Substitutions in a nanobody against a CENP-V/GFA domain protein

The target was a CENP-V/GFA domain-containing protein from Gammaproteobacteria, possibly a single domain of it, with this sequence: MVTGSCICNTIEFEVAGDDFEVVQCHCSKCRRITGSTADAMIVVPRNTLTWIKGLESISTYKSENGGGRSFCGNCGGPLPNEDGDVYWVPAGILNGDYKATVKAHIYVGSKLPWEEIGGSAPQYEENVT

The starting nanobody, numbered sequentially along its chain, was: QVQLVETGGGSVQAGDSLTLSCAASERGIIFISRGWYRQVPGKEREPVAALESMWGDTNYADSVEGRFTISRDNAKNTMYLRMSSLKPEDTAVYYCAALSISVNSDDSYYWGQGTQVTVSS

The predicted pose of the binder on its target:
């Protein structure tokens, strides 16, 4: 089990496992919603994530086209976002020691021009190609 | 082993509509993006439409813009291509394709077997 929380600790959760895969999305929406160069996300099956406390304080943004992100209503910290059979977990909010491997960068055609992507993970410009 | 399965192809007259479907053969498959390609015999496979799964954004080839619509049903993990105002030049084999990211998967990229669409003038 690996735990995670927002910075104010109002909301806490845990995820089964200790070896995760990270996807980094460089699209403009992912950059804007995070305020960063990319949204770095861990994908986990929905049934592996358990909320410990604070669910009533979760705020959710839903885009016109059905996407969304969840945040702590108190501190604004990013939280796991439910999407069908999975959660997308902000990679930076997990606690403790665990293994993680970047599996892919997507939408690198939209990355900030001053960012240099490190590592050897596959890079995809836009959609499936 | 996961497969993408296209259905809904067939023969129609110019001006008609068709809707293609693409579903995974198994449940629990996570897709980052999905799209449709087509291939006319003797030509290279070309992109038709794409759907970004996290935000639902779409894009289309210029030749189909305004006539084709890509959509999804996340509950069924199924993608659709509604083709209206079909033209003889839309005649092709249509393939769905997907980028999948999941724990312990070695493959991030899947293709369907294709479905024929024939549009008679």
């Amino acid at each position: 089990m690996v735990t995670g929380s927002c910075i104010c600790n109002t909301i806490e959760f845990e995820v089964a496992g200790d070896d995760f895969e990270v996807v980094q999305c460089h699209c403009s929406k992912c950059r804007r919603i995070t305020g960063s160069t990319a949204d770095a996300m861990i994908v986990v099956p929905r049934n592996t994530l358990t909320w410990i406390k604070g669910l009533e304080s979760i705020s959710t943004y839903k885009s016109e086209n059905g996407g969304g992100r969840s945040f702590c209503g108190n501190c604004g910290g990013p939280l796991p976002n439910e999407d069908g059979d999975v959660y997308w977990v902000p990679a930076g909010i997990l606690n403790g020691d665990y293994k993680a491997t970047v599996k892919a960068h997507i939408y690198v055609g939209s990355k900030l021009p001053w960012e240099e992507i490190g590592g050897s993970a596959p890079q995809y410009e836009e959609n499936v190609t | 082993q996961v497969q993408l399965v296209e259905t809904g192809g067939g023969s129609v007259q110019a001006g008609d509509s068709l809707t293609l479907s693409c579903a995974a053969s198994e449940r629990g498959i996570i897709f980052i993006s999905r799209g449709w390609y087509r291939q006319v015999p003797g030509k290279e496979r070309e992109p038709v439409a794409a759907l970004e799964s996290m935000w639902g954004d779409t894009n289309y080839a210029d030749s189909v813009e305004g006539r084709f619509t890509i959509s999804r049903d996340n509950a069924k993990n199924t993608m659709y291509l509604r083709m209206s105002s079909l033209k003889p030049e839309d005649t092709a084999v249509y393939y769905c394709a997907a980028l999948s990211i999941s724990v312990n998967s070695d493959d991030s990229y899947y293709w369907g077997q294709g479905t024929q669409v024939t549009v008679s003038s």

All structures and effects on binding described here came from computation, not from experiment.

The first variant combined G35P, W55Y and S108N, and it was a poorer predicted binder than the start. The binder's W55, in CDR2, had lain against the target's K29, C30, I33, Y61, S63, G67, G68 and R69. Tyrosine hydrogen-bonded to R69 and, through its backbone, to S63, but no longer reached I33, Y61 or the glycines. P35 gained contact with target V128, and N108 bonded to target K103. These gains may not have repaid the loss of the broad tryptophan ring.

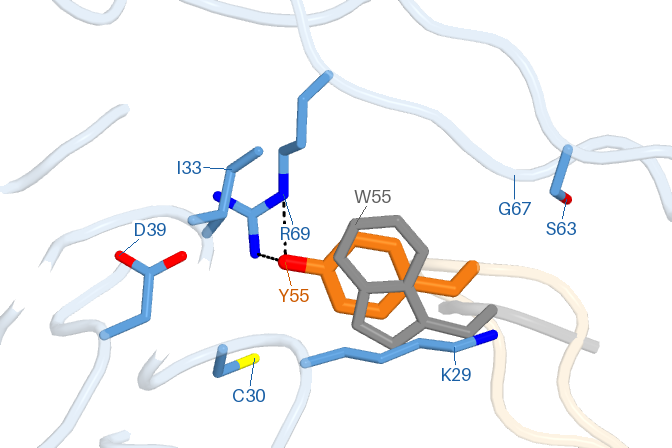
W55Y is shown near target K29, C30, I33 and R69, with the old side chain gray, the new one orange and target residues blue. The close-ups each come from a single predicted structure, whose polar contacts are dashed; a bond that most other predictions lack is treated as absent in the text.

With W55R, I101T and S102R, the next variant came out far behind in the prediction. It could not be placed reliably on the target, so its contacts were unknown. In the start, CDR3 residue I101 had rested on target V23 and K103, and the backbone of S102 had bonded to K103. An arginine at 55 would bring positive charge near the target's K29 and R69, one plausible source of trouble.

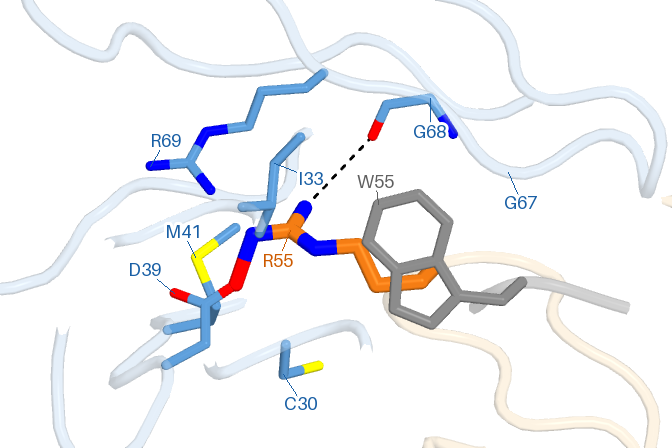
W55R is shown with target C30, I33, M41 and R69.

Pairing W55Y with G56N gave a design expected to be a weaker binder. Tyrosine again covered less of the target than tryptophan had. N56 added contact with target N65 and a hydrogen bond to its backbone, while the binder's S102 and S105 lost their backbone bonds to target K103. Both tyrosine variants had now trailed, which suggested that polar bonds were a poor exchange for ring area here.

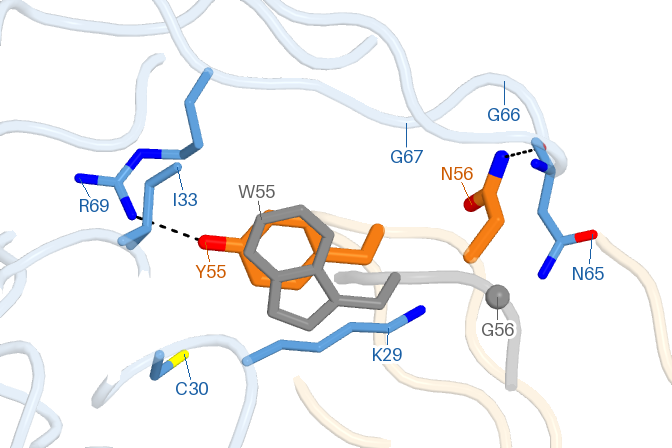
W55Y and G56N are shown with target K29, C30, N65 and R69.

The CDR3 substitutions I101V and S105T left predicted binding about level. Valine kept isoleucine's contacts with target V23 and K103 and added a backbone hydrogen bond to K103, whereas T105 lost the one that serine had made. The changes may have offset each other, and the start remained the best design so far.

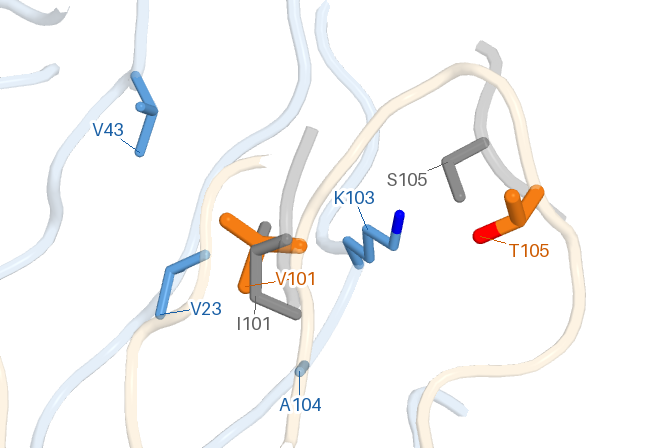
I101V and S105T are shown with target V23, V43, K103 and A104.

A variant carrying S33A and W55F came out behind in the prediction. Phenylalanine preserved much of tryptophan's contact but did not reach target G67 and G68. In CDR1, the binder's S33 had touched target N127 and bonded to the backbone of V128, and alanine, which has no hydroxyl, only grazed them. The binder's Y37 also lost its bond to V128. Either substitution could have been responsible.

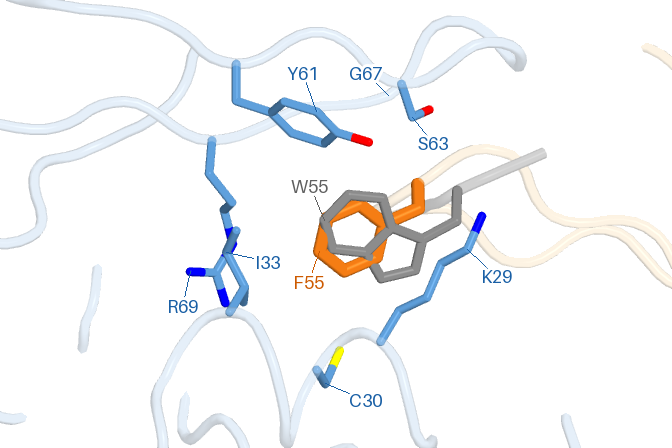
W55F is shown with target K29, C30, I33, Y61 and R69.

S33T with R34V made little difference to predicted binding and was not kept. Threonine gave up serine's contacts with target N127 and V128 but hydrogen-bonded to target Y107, so a new partner may have compensated. The binder's R34 had only brushed V128, leaving little for valine to lose.

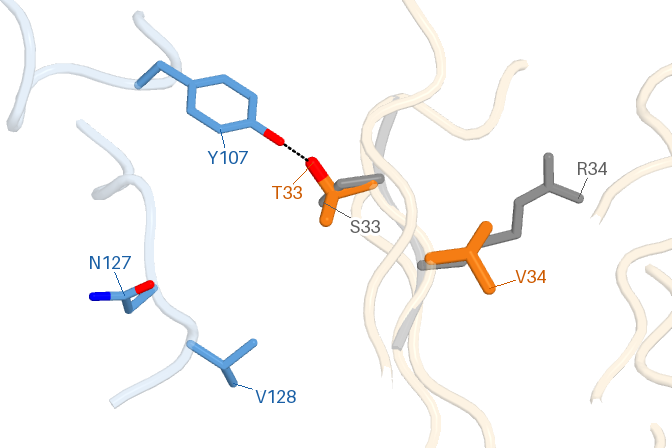
S33T and R34V are shown with target Y107, N127 and V128.

After R27Y and S102N, the prediction was again essentially unchanged. The binder's R27 had been only marginally near target D85, and neither new residue made a lasting contact. The backbone bond from position 102 to target K103 disappeared, so it was probably not essential.

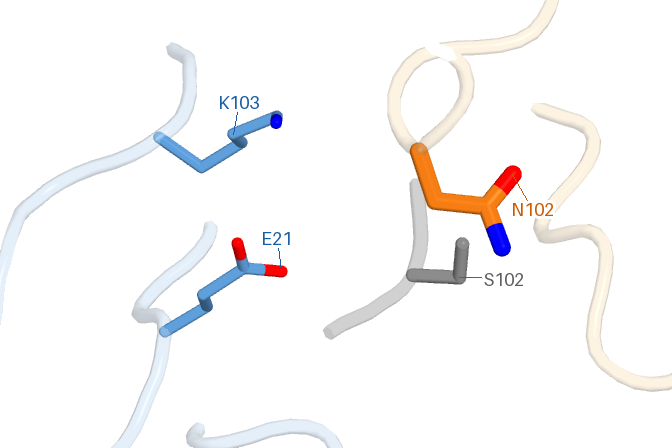
S102N is shown with target E21 and K103.

The combination of S33N, W55Q and A98F was a far poorer predicted binder, and no trustworthy complex emerged for it. Glutamine removed the aromatic surface at 55, while phenylalanine added bulk where the binder's A98 had just reached target V128. Without a reliable structure, these remained only possible causes.

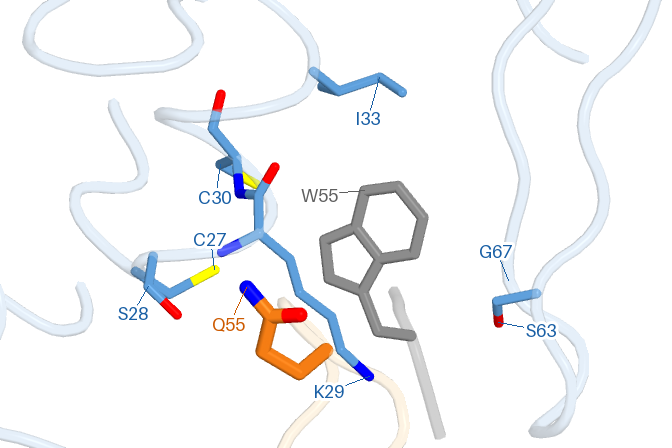
W55Q is shown with target K29, C30, I33 and S63, with the variant laid onto the earlier design's pose.

I29V, M54F and V103P together came out ahead in the prediction, and this variant became the best design so far. The binder's M54 had sat against target C25, M41 and W88, and phenylalanine kept these contacts while extending to I106. In CDR3, P103 traded a backbone bond to target E21, which proline cannot donate, for contact with target V43. Binder position 29 stayed off the interface, and N59 gained a bond to target N127. Fuller nonpolar contact was a plausible explanation, though no substitution was tested alone.

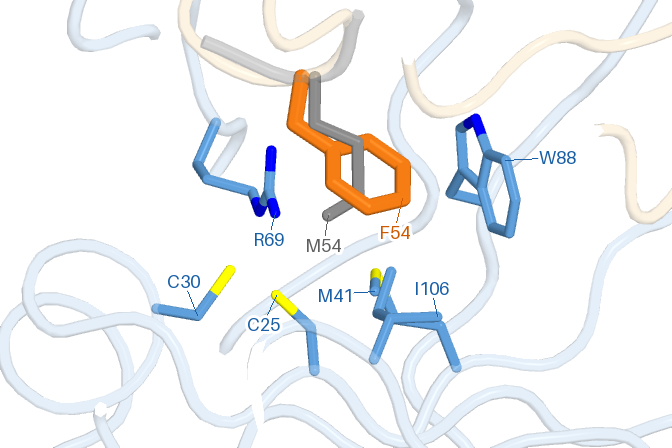
M54F is shown with target C25, M41, W88 and I106.

Adding L99R and S102L to that design produced a poorer predicted binder. The binder's L99 had lain against target Y124 and V128, and arginine held only Y124. L102 lost the backbone bond to target K103, and the binder's S33 and N59 lost bonds to V128 and N127. Since the K103 bond had been dispensable earlier, placing a charge on a nonpolar patch seemed the likelier cause.

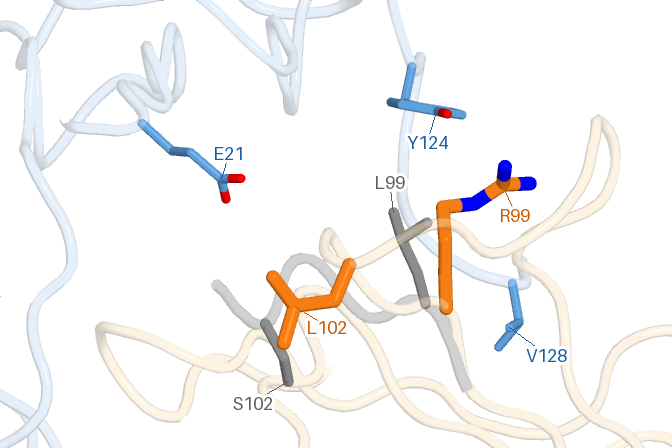
L99R and S102L are shown with target E21, Y124 and V128.

The variant with S33G and D57N was also expected to be a weaker binder. In CDR2, D57 had formed a salt bridge with target K29 and a hydrogen bond with N65. Neutral asparagine kept neither, although it removed a like charge from beside target E64. Glycine at 33 gave up serine's bonds to target N127 and V128. Polar anchors were thus lost at both sites, and their costs could not be separated.

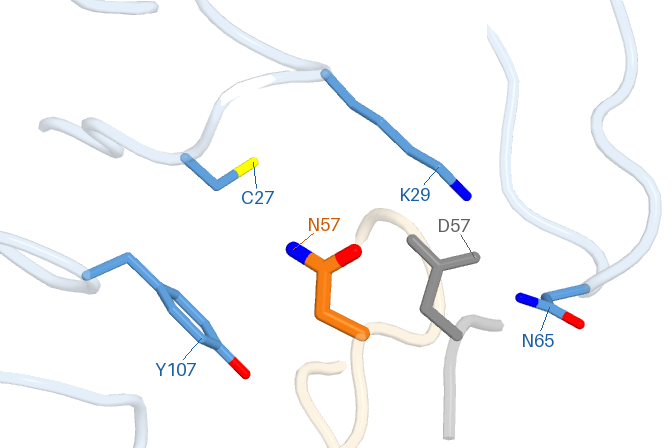
D57N is shown with target C27, K29, N65 and Y107.

S108F and Y109L yielded a better predicted binder, and both were carried forward. In CDR3, S108 had offered a hydrogen bond to target Y124, whereas phenylalanine spread across target V23, K103, A104, I106 and Y124. L109 kept tyrosine's contact with target V128 but let go of Y124. The binder's R34 and Y37 gained bonds to target N127 as S33 lost its hold on V128. Covering a largely nonpolar surface with the new ring probably helped, although the pair was tested only together.

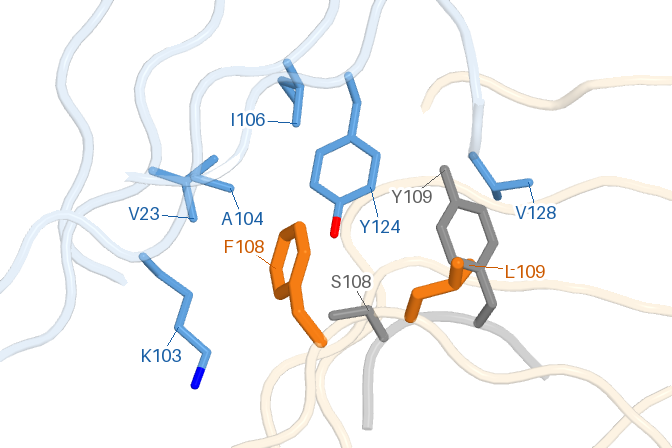
S108F and Y109L are shown with target V23, K103, A104, I106, Y124 and V128.

Against this new best design so far, W55G with L99F fell far behind in the prediction. Glycine has no side chain to fill the tryptophan's site, and it merely skimmed target G66, G67, G68 and D83. The binder's D57 switched its hydrogen bonding from target N65 to S63 and G67. F99 touched more of the target than leucine had, adding I106 and N127, so the vacated site at 55 was the more likely cause.

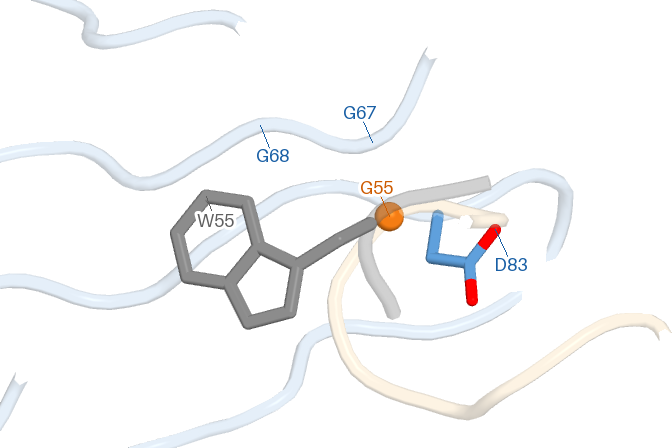
W55G is shown with target G67, G68 and D83, with the old binder laid onto the new pose.

A much weaker binder was expected from D57P and D107Y. Proline stayed beside target N65 and bonded to it through the backbone, but the salt bridge to K29 was gone. Binder position 107 went from slight contact with target K103 to no stable contact, and its neighbor D106 lost a backbone bond to K103. Both variants lacking D57 had now trailed, consistent with a useful charge pair, though proline may also have strained the loop.

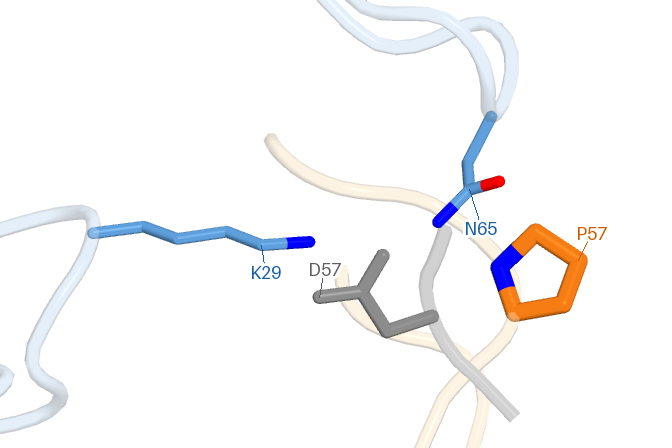
D57P is shown with target K29 and N65.

N59L and L99I made a far poorer predicted binder. Binder position 59 remained at the fringe, near target E126, and isoleucine touched target Y124 and V128 as leucine had. The bond from the binder's Y37 to target N127 was lost, but the contacts did not explain so large a drop.

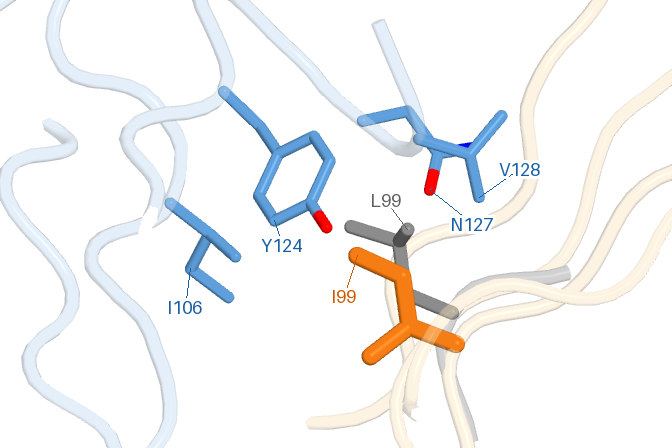
L99I is shown with target I106, Y124, N127 and V128.

Combining S33R, A97V and L99I also came out far behind in the prediction. Arginine reached more of the target than serine had, bonding to Y107 and the backbone of E126, while V97 and I99 kept their predecessors' contacts. However, target N127 lost its hydrogen bonds to binder positions 33, 34 and 37, and its contact with A50. The long arginine may have disturbed this network. Isoleucine at 99, shared with the previous variant, may also have fitted poorly because it branches close to the backbone.

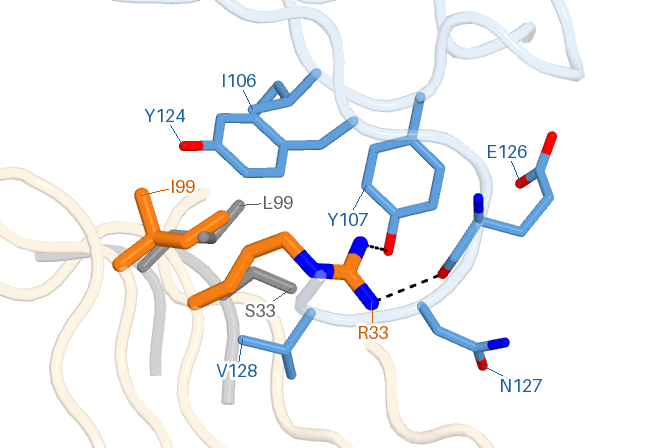
S33R and L99I are shown with target Y107, Y124, E126, N127 and V128.

With S53G and F54I in CDR2, the design was expected to be a stronger binder, and it became the best design so far. Isoleucine kept phenylalanine's contacts with target C25, M41 and W88 and exchanged I106 for C30. Glycine removed a serine that had scarcely met target D83, and the binder's S33 gained a bond to the backbone of target N127. The site at 54 evidently did not require a ring. The gain could have come from a snugger fit there or from the backbone freedom of glycine.

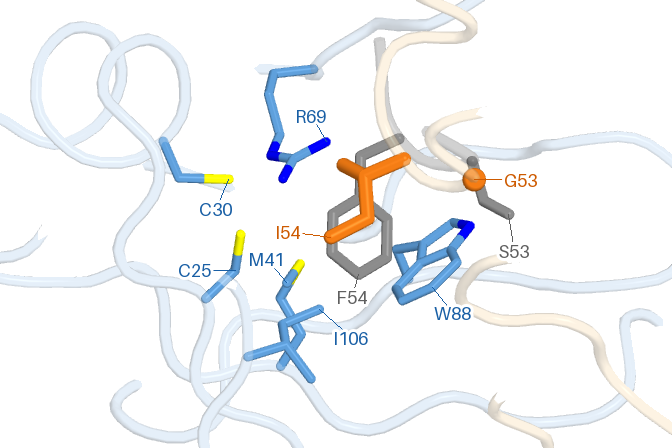
F54I and S53G are shown with target C25, C30, M41, W88 and I106.

The CDR1 substitutions I30R and R34M gave a poorer predicted binder. R30 lay against target V43 and V86, as isoleucine had, and M34 kept the backbone bond to target N127. The contacts offered no clear explanation, although holding a charged side chain against valines may have been costly.

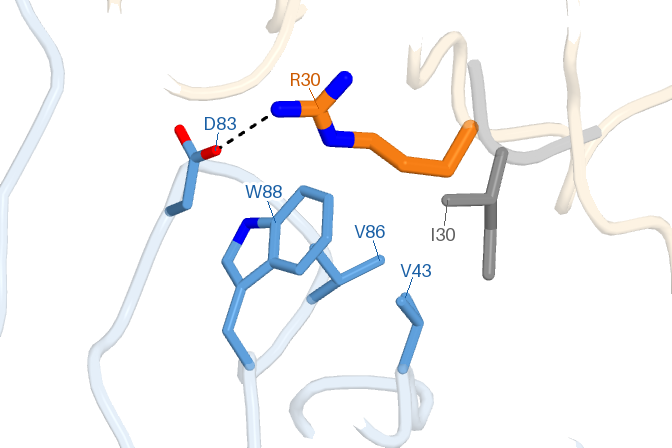
I30R is shown with target V43, D83, V86 and W88.

The best design overall was therefore the variant that introduced S53G and F54I. Relative to the start it carried I29V, S53G, M54I, V103P, S108F and Y109L. It was a far better predicted binder, and its interface was modelled with confidence.

Its sequence was: QVQLVETGGGSVQAGDSLTLSCAASERGVIFISRGWYRQVPGKEREPVAALEGIWGDTNYADSVEGRFTISRDNAKNTMYLRMSSLKPEDTAVYYCAALSISPNSDDFLYWGQGTQVTVSS

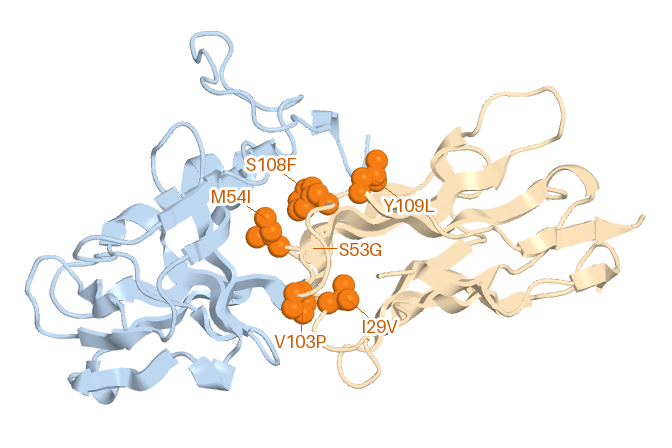
The final complex is shown with the target pale blue, the binder pale orange and the side chains that differ from the start as orange spheres.

For this target, the predictions favored tryptophan at binder position 55, spanning the target's K29, C30, I33, Y61 and the stretch from G67 to R69. Every variant that replaced it trailed, though always with other substitutions present. Beside it, they favored a hydrophobic residue such as isoleucine at 54, against target C25, M41 and W88, and aspartate at 57, paired with target K29 and N65. In CDR3, the preferred design had phenylalanine at 108 over target V23, A104, I106 and Y124, with leucines at 99 and 109 against Y124 and V128. Isoleucines at 30 and 32 covered target V43, V86 and W88, while a small hydroxyl side chain at 33, the backbone of 34 and framework Y37 held the target's C-terminal end around N127.

The predictions disfavored variants that shrank the ring at 55, removed the charge at 57, put arginine on the nonpolar contacts at 30 or 99, replaced L99 with isoleucine, or gave up the hydroxyl at 33. Added contacts often failed to improve predicted binding when these anchors were lost.